The target was the addiction module toxin RelE from Bacteroidales, with this sequence: MRTLYRTLEFDEFYETLDERVKTKFKYTFEVIKSVYALPVKYVKRLEGTDLYEMRVSVGYNEYRTVLFAVDNENIILSTKIILLNGFLKKSSKDYQKQIAKARRILKDLEL

The starting nanobody (VHH), numbered sequentially along its chain, was: QVQLQESGGGLVQAGGSLRLSCAASGTDFISYTMGWYRQAPGKERELVAGIYRTGSAIYADSVKSRFTISRDNAKNTVYLQMNSLKPEDTAVYYCAAHLRFFGVETYWGQGTQVTVSS

Folding the sequences together gives this model.
């Protein structure tokens, strides 16, 4: 079983979402907490980094949340996962800004 | 275990100001990320403002530029200065303490009512 920890940045993002989208996020949280083998549909490693993304699709919108696996670099083996920042996927340039934001959050958490 | 006590809520006219305080006891305050959340009837609790132990602050879009969060580590107290209040800000405001990265739980105060009349 995995524990999900929320950050201030994730909470700010989450509050912008309508209830339909929040319902899909809540379902995805339960998958990450309880399913040992995490399908790529829900969680994927960010290439060239030690970070992961949580993936939520609602209609044509693709939501992403950057994840940090606290006690093992392999997220499957980590018991603690931090939800860093969330965003609506737009472009690869915007995505790199979100990764940089995630690294600043980790610095504020002193990780 | 940390204990949190909010104060400073009340009734205020639109355009007015309030300052909320949250005193923490029972543990090392500086180890925690502090936040203010609010909950209006029938709604989920939402983040208003938060402040990391580093001093970096974050704000909900709805309160940005009007509210200011600060912390006084010597007094184990976090503050929320609320200016230009609107009826939409009416809610119970909760202080929260989060362990920074290995914390087990979020600790909550009992809440303080803020009511903004038109």
């Amino acid at each position: 079983m995995r524990t999900l920890y929320r950050t201030l940045e994730f909470d700010e993002f989450y509050e912008t979402l309508d209830e339909r989208v929040k319902t899909k996020f809540k379902y995805t949280f339960e998958v990450i907490k309880s399913v040992y083998a995490l399908p790529v549909k829900y969680v994927k490693r960010l290439e060239g980094t030690d970070l992961y993304e949580m993936r939520v699709s609602v209609g044509y919108n693709e939501y992403r949340t950057v994840l940090f696996a606290v006690d093992n670099e392999n997220i499957i083996l980590s018991t603690k996962i931090i939800l860093l920042n969330g965003f609506l996927k737009k472009s690869s340039k915007d995505y790199q800004k979100q990764i940089a934001k995630a690294r600043r959050i980790l610095k504020d958490l002193e990780l | 275990q940390v204990q949190l006590q909010e104060s400073g809520g009340g009734l205020v006219q639109a355009g007015g100001s309030l300052r909320l305080s949250c005193a923490a006891s029972g543990t090392d305050f500086i180890s925690y990320t502090m936040g203010w959340y609010r909950q209006a009837p029938g709604k989920e609790r939402e983040l208003v403002a938060g402040i990391y132990r580093t001093g970096s602050a974050i704000y909900a879009d709805s309160v940005k530029s009007r509210f200011t969060i600060s912390r006084d580590n010597a007094k184990n107290t976090v503050y929320l200065q609320m200016n230009s209040l609107k009826p939409e800000d009416t809610a119970v405001y909760y202080c929260a303490a989060h362990l920074r990265f290995f914390g087990v739980e979020t600790y909550w105060g009992q809440g303080t009512q803020v009511t903004v009349s038109s």

All structures and outcomes described here were predicted by a model, and none was measured in an experiment.

## Variant 1: Gly103 to Leu

Changing Gly103 to Leu in the binder's CDR3 left the modelled interaction about as strong as in the parent, meaning the best design so far. Glycine had only grazed target Tyr5, while leucine rested against target Arg6 and Asp11. Elsewhere, binder Tyr52 lost its hydrogen bond to the backbone of target Leu8, and binder Ile58 came off target Glu12. The gains and losses may have cancelled, and the edit was not kept.

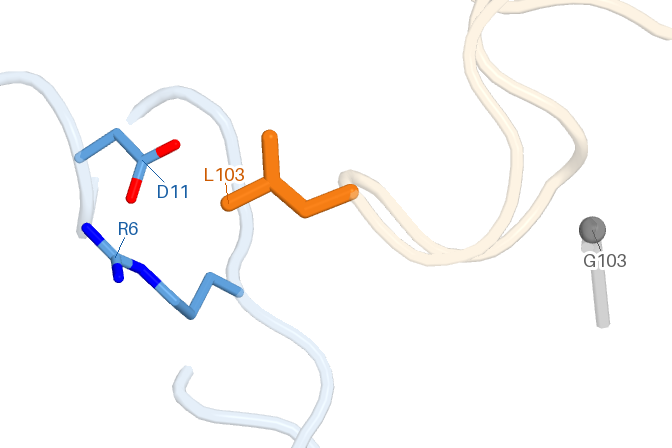
Gly103 to Leu near target Arg6 and Asp11, with the old binder laid onto the new pose (old residue gray, new side chain orange, target residues blue). In every panel, a dashed line is a polar contact in that particular model; a bond that most other predictions lack is treated as absent in the text.

## Variant 2: Gly50 to Leu

Gly50 to Leu, in CDR2, gave a poorer predicted binder. The glycine had lain just within reach of target Leu8, and with leucine there the nanobody could not be placed with confidence. What looked like room for a hydrophobic contact was perhaps space that Leu8 itself needed.

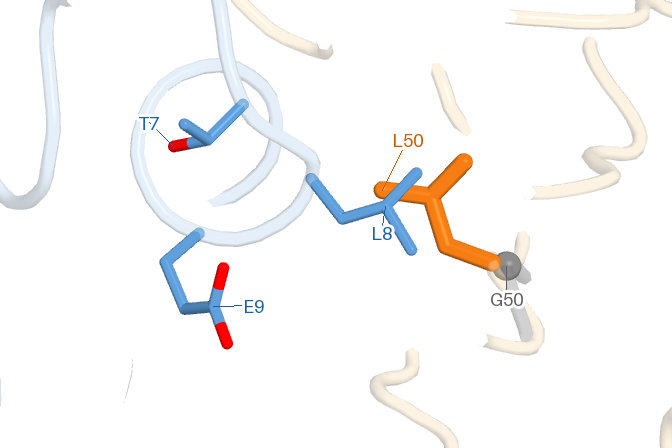
Gly50 to Leu, overlaid on the parent's pose beside target Thr7, Leu8 and Glu9.

## Variant 3: Ile58 to Asn

The modelled interaction got weaker when Ile58 in CDR2 was changed to Asn. Isoleucine had lain across target Leu8, Glu9 and Glu12, whereas the variant had no reliable bound structure. Glutamates might seem to call for a polar partner, but their stems are hydrocarbon, and together with Leu8 they probably offered a surface better suited to a nonpolar side chain.

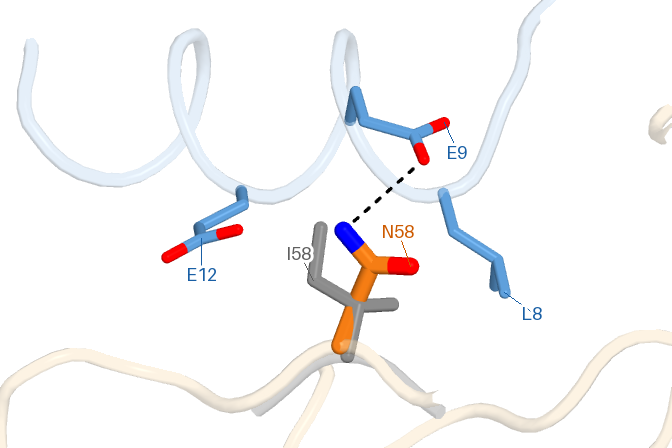
Ile58 to Asn, with target Leu8, Glu9 and Glu12.

## Variant 4: Arg100 to Ile

Arg100 to Ile, in CDR3, was computed to be unfavorable. The arginine had leaned against target Glu110 and formed a salt bridge with it. With isoleucine, the binding arrangement became uncertain. A short, neutral side chain has neither arginine's reach nor its attraction to an acidic surface, which may explain the decline.

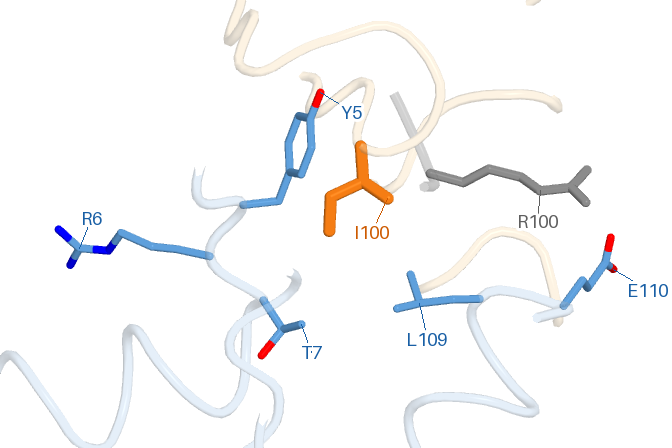
Arg100 to Ile among target Tyr5, Arg6, Thr7, Leu109 and Glu110.

## Variant 5: Ser56 to Phe

The CDR2 edit Ser56 to Phe was expected to hurt binding. Serine's hydroxyl had made a hydrogen bond to target Asp108, and no convincing complex emerged once it was replaced. Phenylalanine has no side-chain donor, and its bulky nonpolar ring was presumably a poor neighbor for the carboxylate.

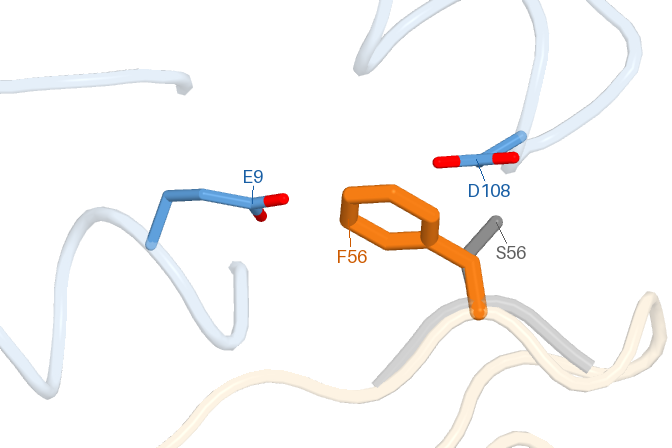
Ser56 to Phe, laid onto the parent's pose near target Glu9 and Asp108.

## Variant 6: Phe101 to Tyr

Phe101 to Tyr, in CDR3, gave a better predicted binder. Phenylalanine had packed against target Leu111 alone. Tyrosine kept that contact and added target Tyr5 and Ile82, both on strands, and Leu109 on a helix. No hydrogen bond appeared for the new hydroxyl, so the benefit seemed to come from fuller seating of the ring in this largely hydrophobic patch. The variant became the parent.

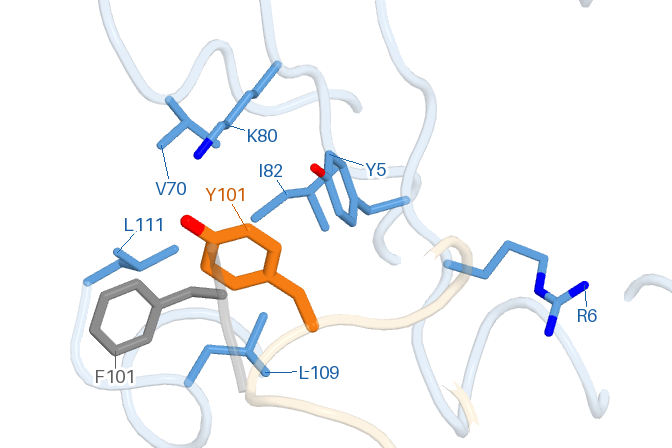
Phe101 to Tyr, with target residues including Tyr5, Val70, Ile82, Leu109 and Leu111.

## Variant 7: Arg53 to Tyr

Changing Arg53 to Tyr in CDR2 weakened the modelled interaction relative to the new parent. Both side chains lay against target Glu110, but arginine's salt bridge gave way to a hydrogen bond from an uncharged residue. Binder Tyr101 also lost contact with target Leu111. Either loss could have contributed, and arginine stayed.

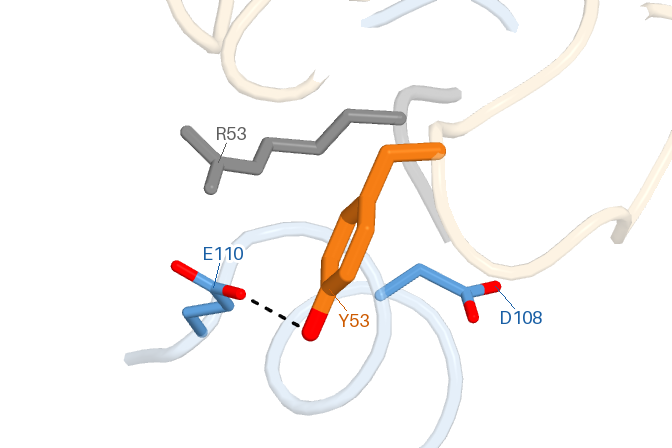
Arg53 to Tyr beside target Asp108 and Glu110.

## Variant 8: Ile58 to Leu

Ile58 to Leu was computed to be roughly neutral and was not carried forward. Leucine covered the same target residues, Leu8, Glu9 and Glu12, although binder Val104 lost the contact it had with target Tyr5 in the parent. Taken with the asparagine result, this suggested that hydrophobic character mattered more at position 58 than the exact branching.

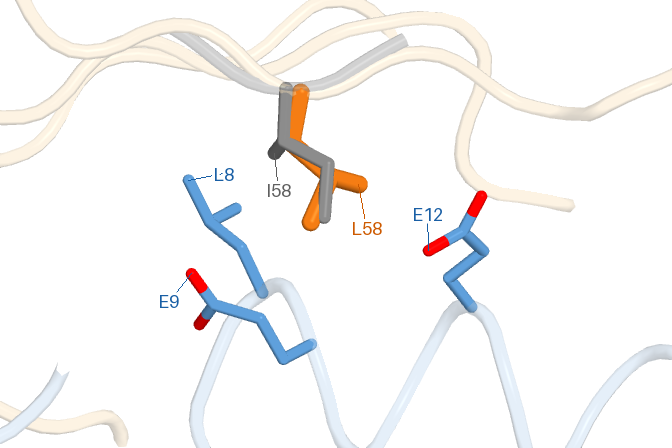
Ile58 to Leu, with target Leu8, Glu9 and Glu12.

## Variant 9: Tyr52 to Arg

Tyr52 to Arg, in CDR2, produced a much poorer predicted binder. The tyrosine had bridged two stretches of the target, touching Leu8 and Glu9 in one and Asp108 and Leu109 in the other. It had also hydrogen-bonded to Glu9 and to the Leu8 backbone. The arginine variant had no well-defined position on the target, so a charge complementary to the nearby acids apparently could not replace the ring's fit.

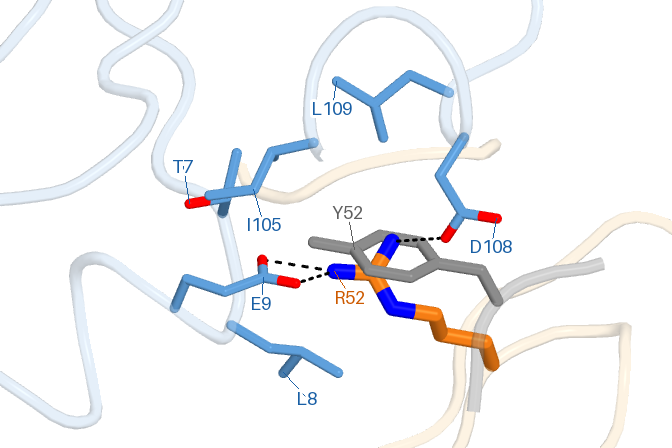
Tyr52 to Arg among target Thr7, Leu8, Glu9, Ile105, Asp108 and Leu109.

## Variant 10: Tyr52 to Lys

At the same position, Tyr52 to Lys was computed to be strongly unfavorable. Lysine could in principle have paired with target Glu9 or Asp108, but again no trustworthy complex was obtained. Its flexible chain lacks the flat face that tyrosine had offered target Leu8 and Leu109, further evidence that shape and hydrogen-bond geometry counted for more here than charge.

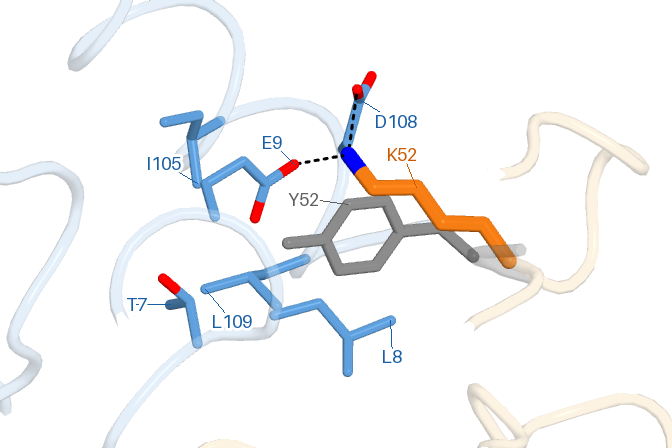
Tyr52 to Lys, with target residues including Leu8, Glu9, Asp108 and Leu109.

## Variant 11: Thr54 to Ile

The modelled interaction became far weaker with Thr54 to Ile in CDR2. Threonine had sat against target Asp108 and hydrogen-bonded to it, while isoleucine left the binder's placement in doubt. Both residues branch at the beta carbon, so the likely causes were the missing hydroxyl and the extra nonpolar bulk beside a charged group.

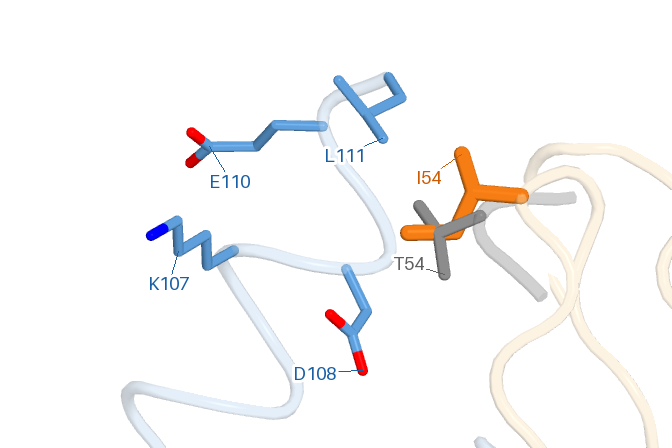
Thr54 to Ile near target Lys107, Asp108, Glu110 and Leu111.

## Variant 12: Tyr101 to Leu

Tyr101 to Leu, in CDR3, was expected to hurt binding severely. Tyrosine had spanned target Tyr5, Ile82, Leu109 and Leu111, but leucine made no consistent contact with the target, and the nanobody adopted a different pose. Hydrophobicity alone appeared insufficient, since only the broader aromatic side chains had engaged this patch.

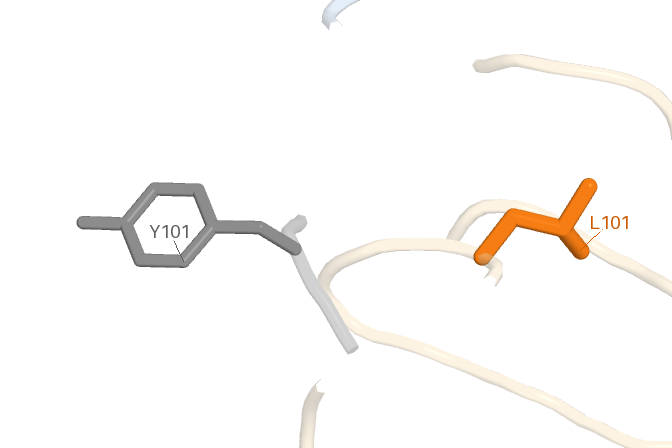
Tyr101 to Leu, with the old binder laid onto the new pose and no target residue near enough to draw.

## Variant 13: Ser56 to Asp

The variant carrying Ser56 to Asp was a far poorer predicted binder. The edit replaced a hydrogen-bond donor to target Asp108 with another carboxylate, and no dependable binding mode was found. Charge repulsion was a plausible cause, though the feature shared with the earlier phenylalanine edit was the loss of serine's small donor group.

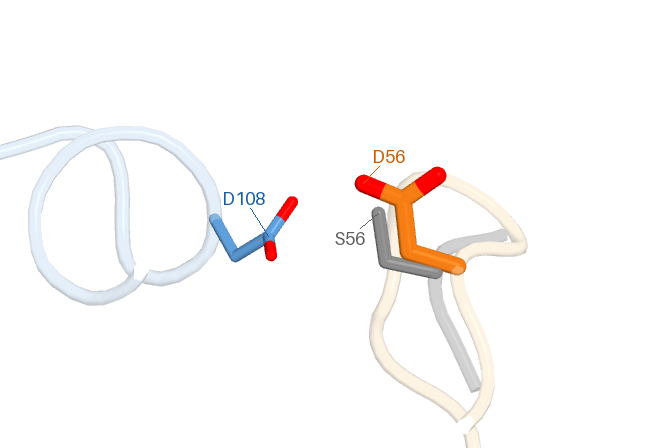
Ser56 to Asp, superimposed on the parent's pose next to target Asp108.

## Variant 14: Gly50 to Ser

Gly50 to Ser was computed to be highly unfavorable. Glycine had made only a glancing contact with target Leu8, yet this small addition left the complex unresolved. Since a small polar residue and a larger nonpolar one had both fared poorly, the position probably needed either the clearance or the backbone freedom of glycine.

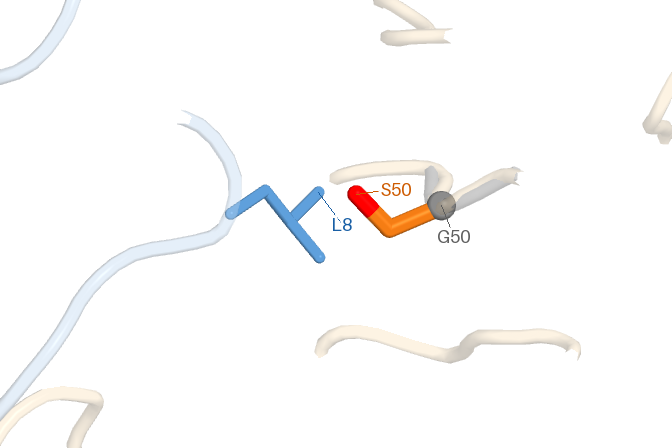
Gly50 to Ser, overlaid on the parent's pose beside target Leu8.

## Variant 15: Phe102 to Ile

The modelled interaction became far stronger with Phe102 to Ile in CDR3. Phenylalanine had touched target Val70 in the starting design, but in the current parent it lay along target Arg6, Thr7, Leu8 and Asp11, with a backbone-to-backbone hydrogen bond to Arg6. Isoleucine retained all of this except the Asp11 contact.

The contacts alone did not explain so large a gain. Possibly the compact side chain fitted more easily, or its beta branching favored an extended backbone suited to pairing with the target strand. Ile102 joined Tyr101 in the new parent.

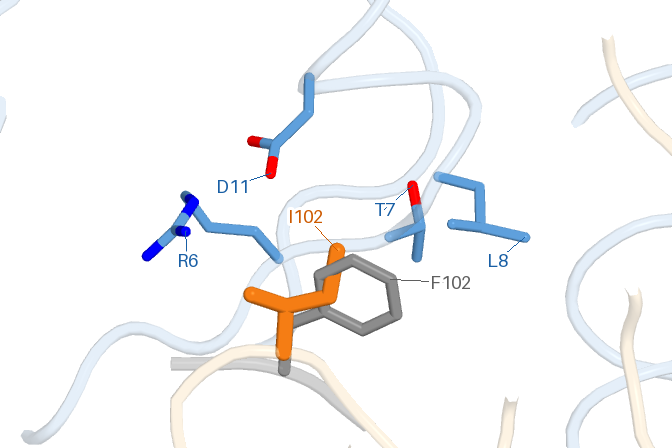
Phe102 to Ile along target Arg6, Thr7, Leu8 and Asp11.

## Variant 16: Ile102 to Tyr

Ile102 to Tyr yielded a much poorer predicted binder. Tyrosine preserved the backbone bond and packing with target Arg6, and it both touched and hydrogen-bonded to target Asp11, but it gave up target Thr7 and Leu8. Elsewhere, binder Lys64 gained a salt bridge to target Glu12, while binder Arg53 stopped packing against target Glu110. The new polar contacts apparently did not repay the lost packing, and isoleucine had now outperformed both aromatic residues here.

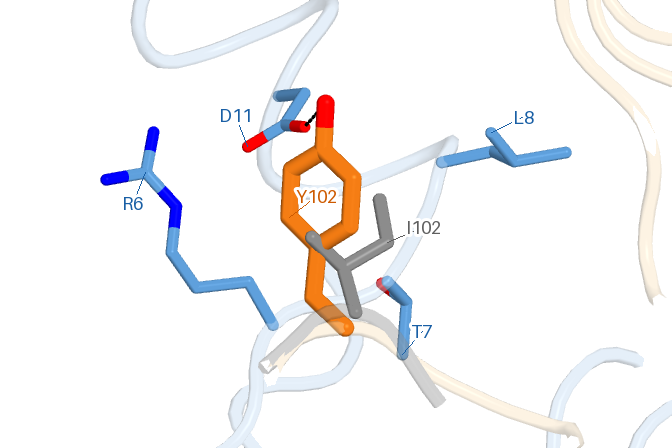
Ile102 to Tyr along target Arg6, Thr7, Leu8 and Asp11.

## Variant 17: Tyr52 to Val

Tyr52 to Val was expected to hurt binding greatly, and the variant could not be positioned reliably. Valine has no hydroxyl to offer target Glu9 or the Leu8 backbone, and it was probably too short to bridge across to target Asp108 and Leu109. A small hydrophobic residue thus seemed no more able to stand in for tyrosine than the long, positive ones.

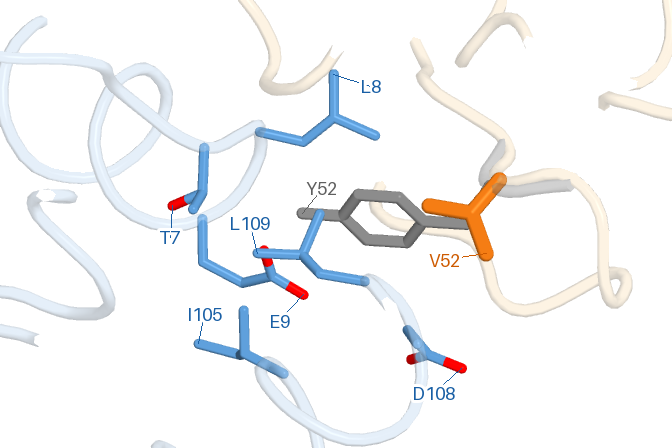
Tyr52 to Val, laid onto the parent's pose with target residues including Leu8, Glu9, Asp108 and Leu109.

## Variant 18: Thr33 to Tyr

Thr33 to Tyr, in CDR1, was computed to be very unfavorable. Threonine had nestled against target Leu8, and with tyrosine no clear bound arrangement emerged. Binder Leu47, Tyr52, Ile58 and Ile102 already surrounded that leucine, so there was probably no room for another ring.

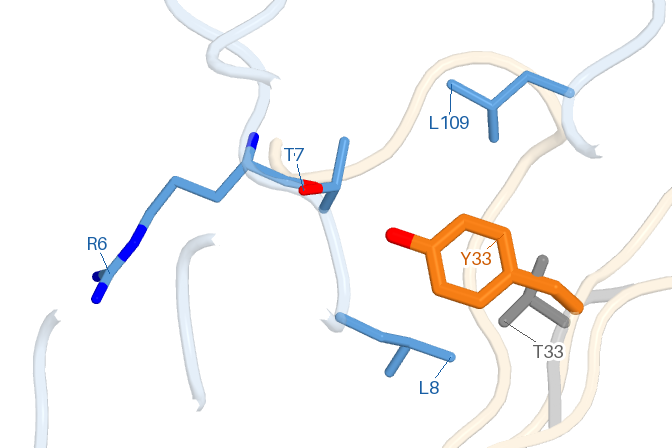
Thr33 to Tyr near target Arg6, Thr7, Leu8 and Leu109.

## The final design and what the predictions favored

The best design overall was variant 15, which carried Phe101 to Tyr and Phe102 to Ile. It was a far better predicted binder than the starting nanobody, and its interface was modelled with confidence.

Its sequence was: QVQLQESGGGLVQAGGSLRLSCAASGTDFISYTMGWYRQAPGKERELVAGIYRTGSAIYADSVKSRFTISRDNAKNTVYLQMNSLKPEDTAVYYCAAHLRYIGVETYWGQGTQVTVSS

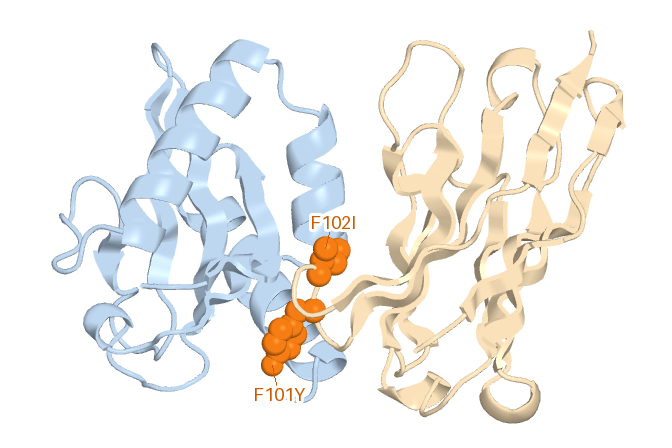
The whole final complex, with the target pale blue, the binder pale orange and the changed side chains, Tyr101 and Ile102, as orange spheres.

The predictions favored a binder that closed around target Leu8 while also engaging the target's C-terminal residues. In CDR3, that meant an aromatic residue at 101, preferably tyrosine, against target Tyr5, Ile82, Leu109 and Leu111. It also meant a compact isoleucine at 102, lying along target Arg6 to Leu8 with its backbone bonded to that of Arg6.

In CDR2, the predictions favored Tyr52 as the bridge between the two target segments, small hydroxyl residues at 54 and 56 for target Asp108, and arginine at 53 for target Glu110. Either isoleucine or leucine served at 58. Binder Arg100 was also preferred over isoleucine early on, although it was not among the final contacts.

The edits to avoid, by these predictions, were added bulk at binder positions 33 and 50, a polar residue at 58, loss of the ring at 52 or 101, and removal of the hydroxyls or positive charges facing the target's acids. Extra contacts did not guarantee stronger predicted binding, and the large improvement came from a smaller side chain that appeared to fit better.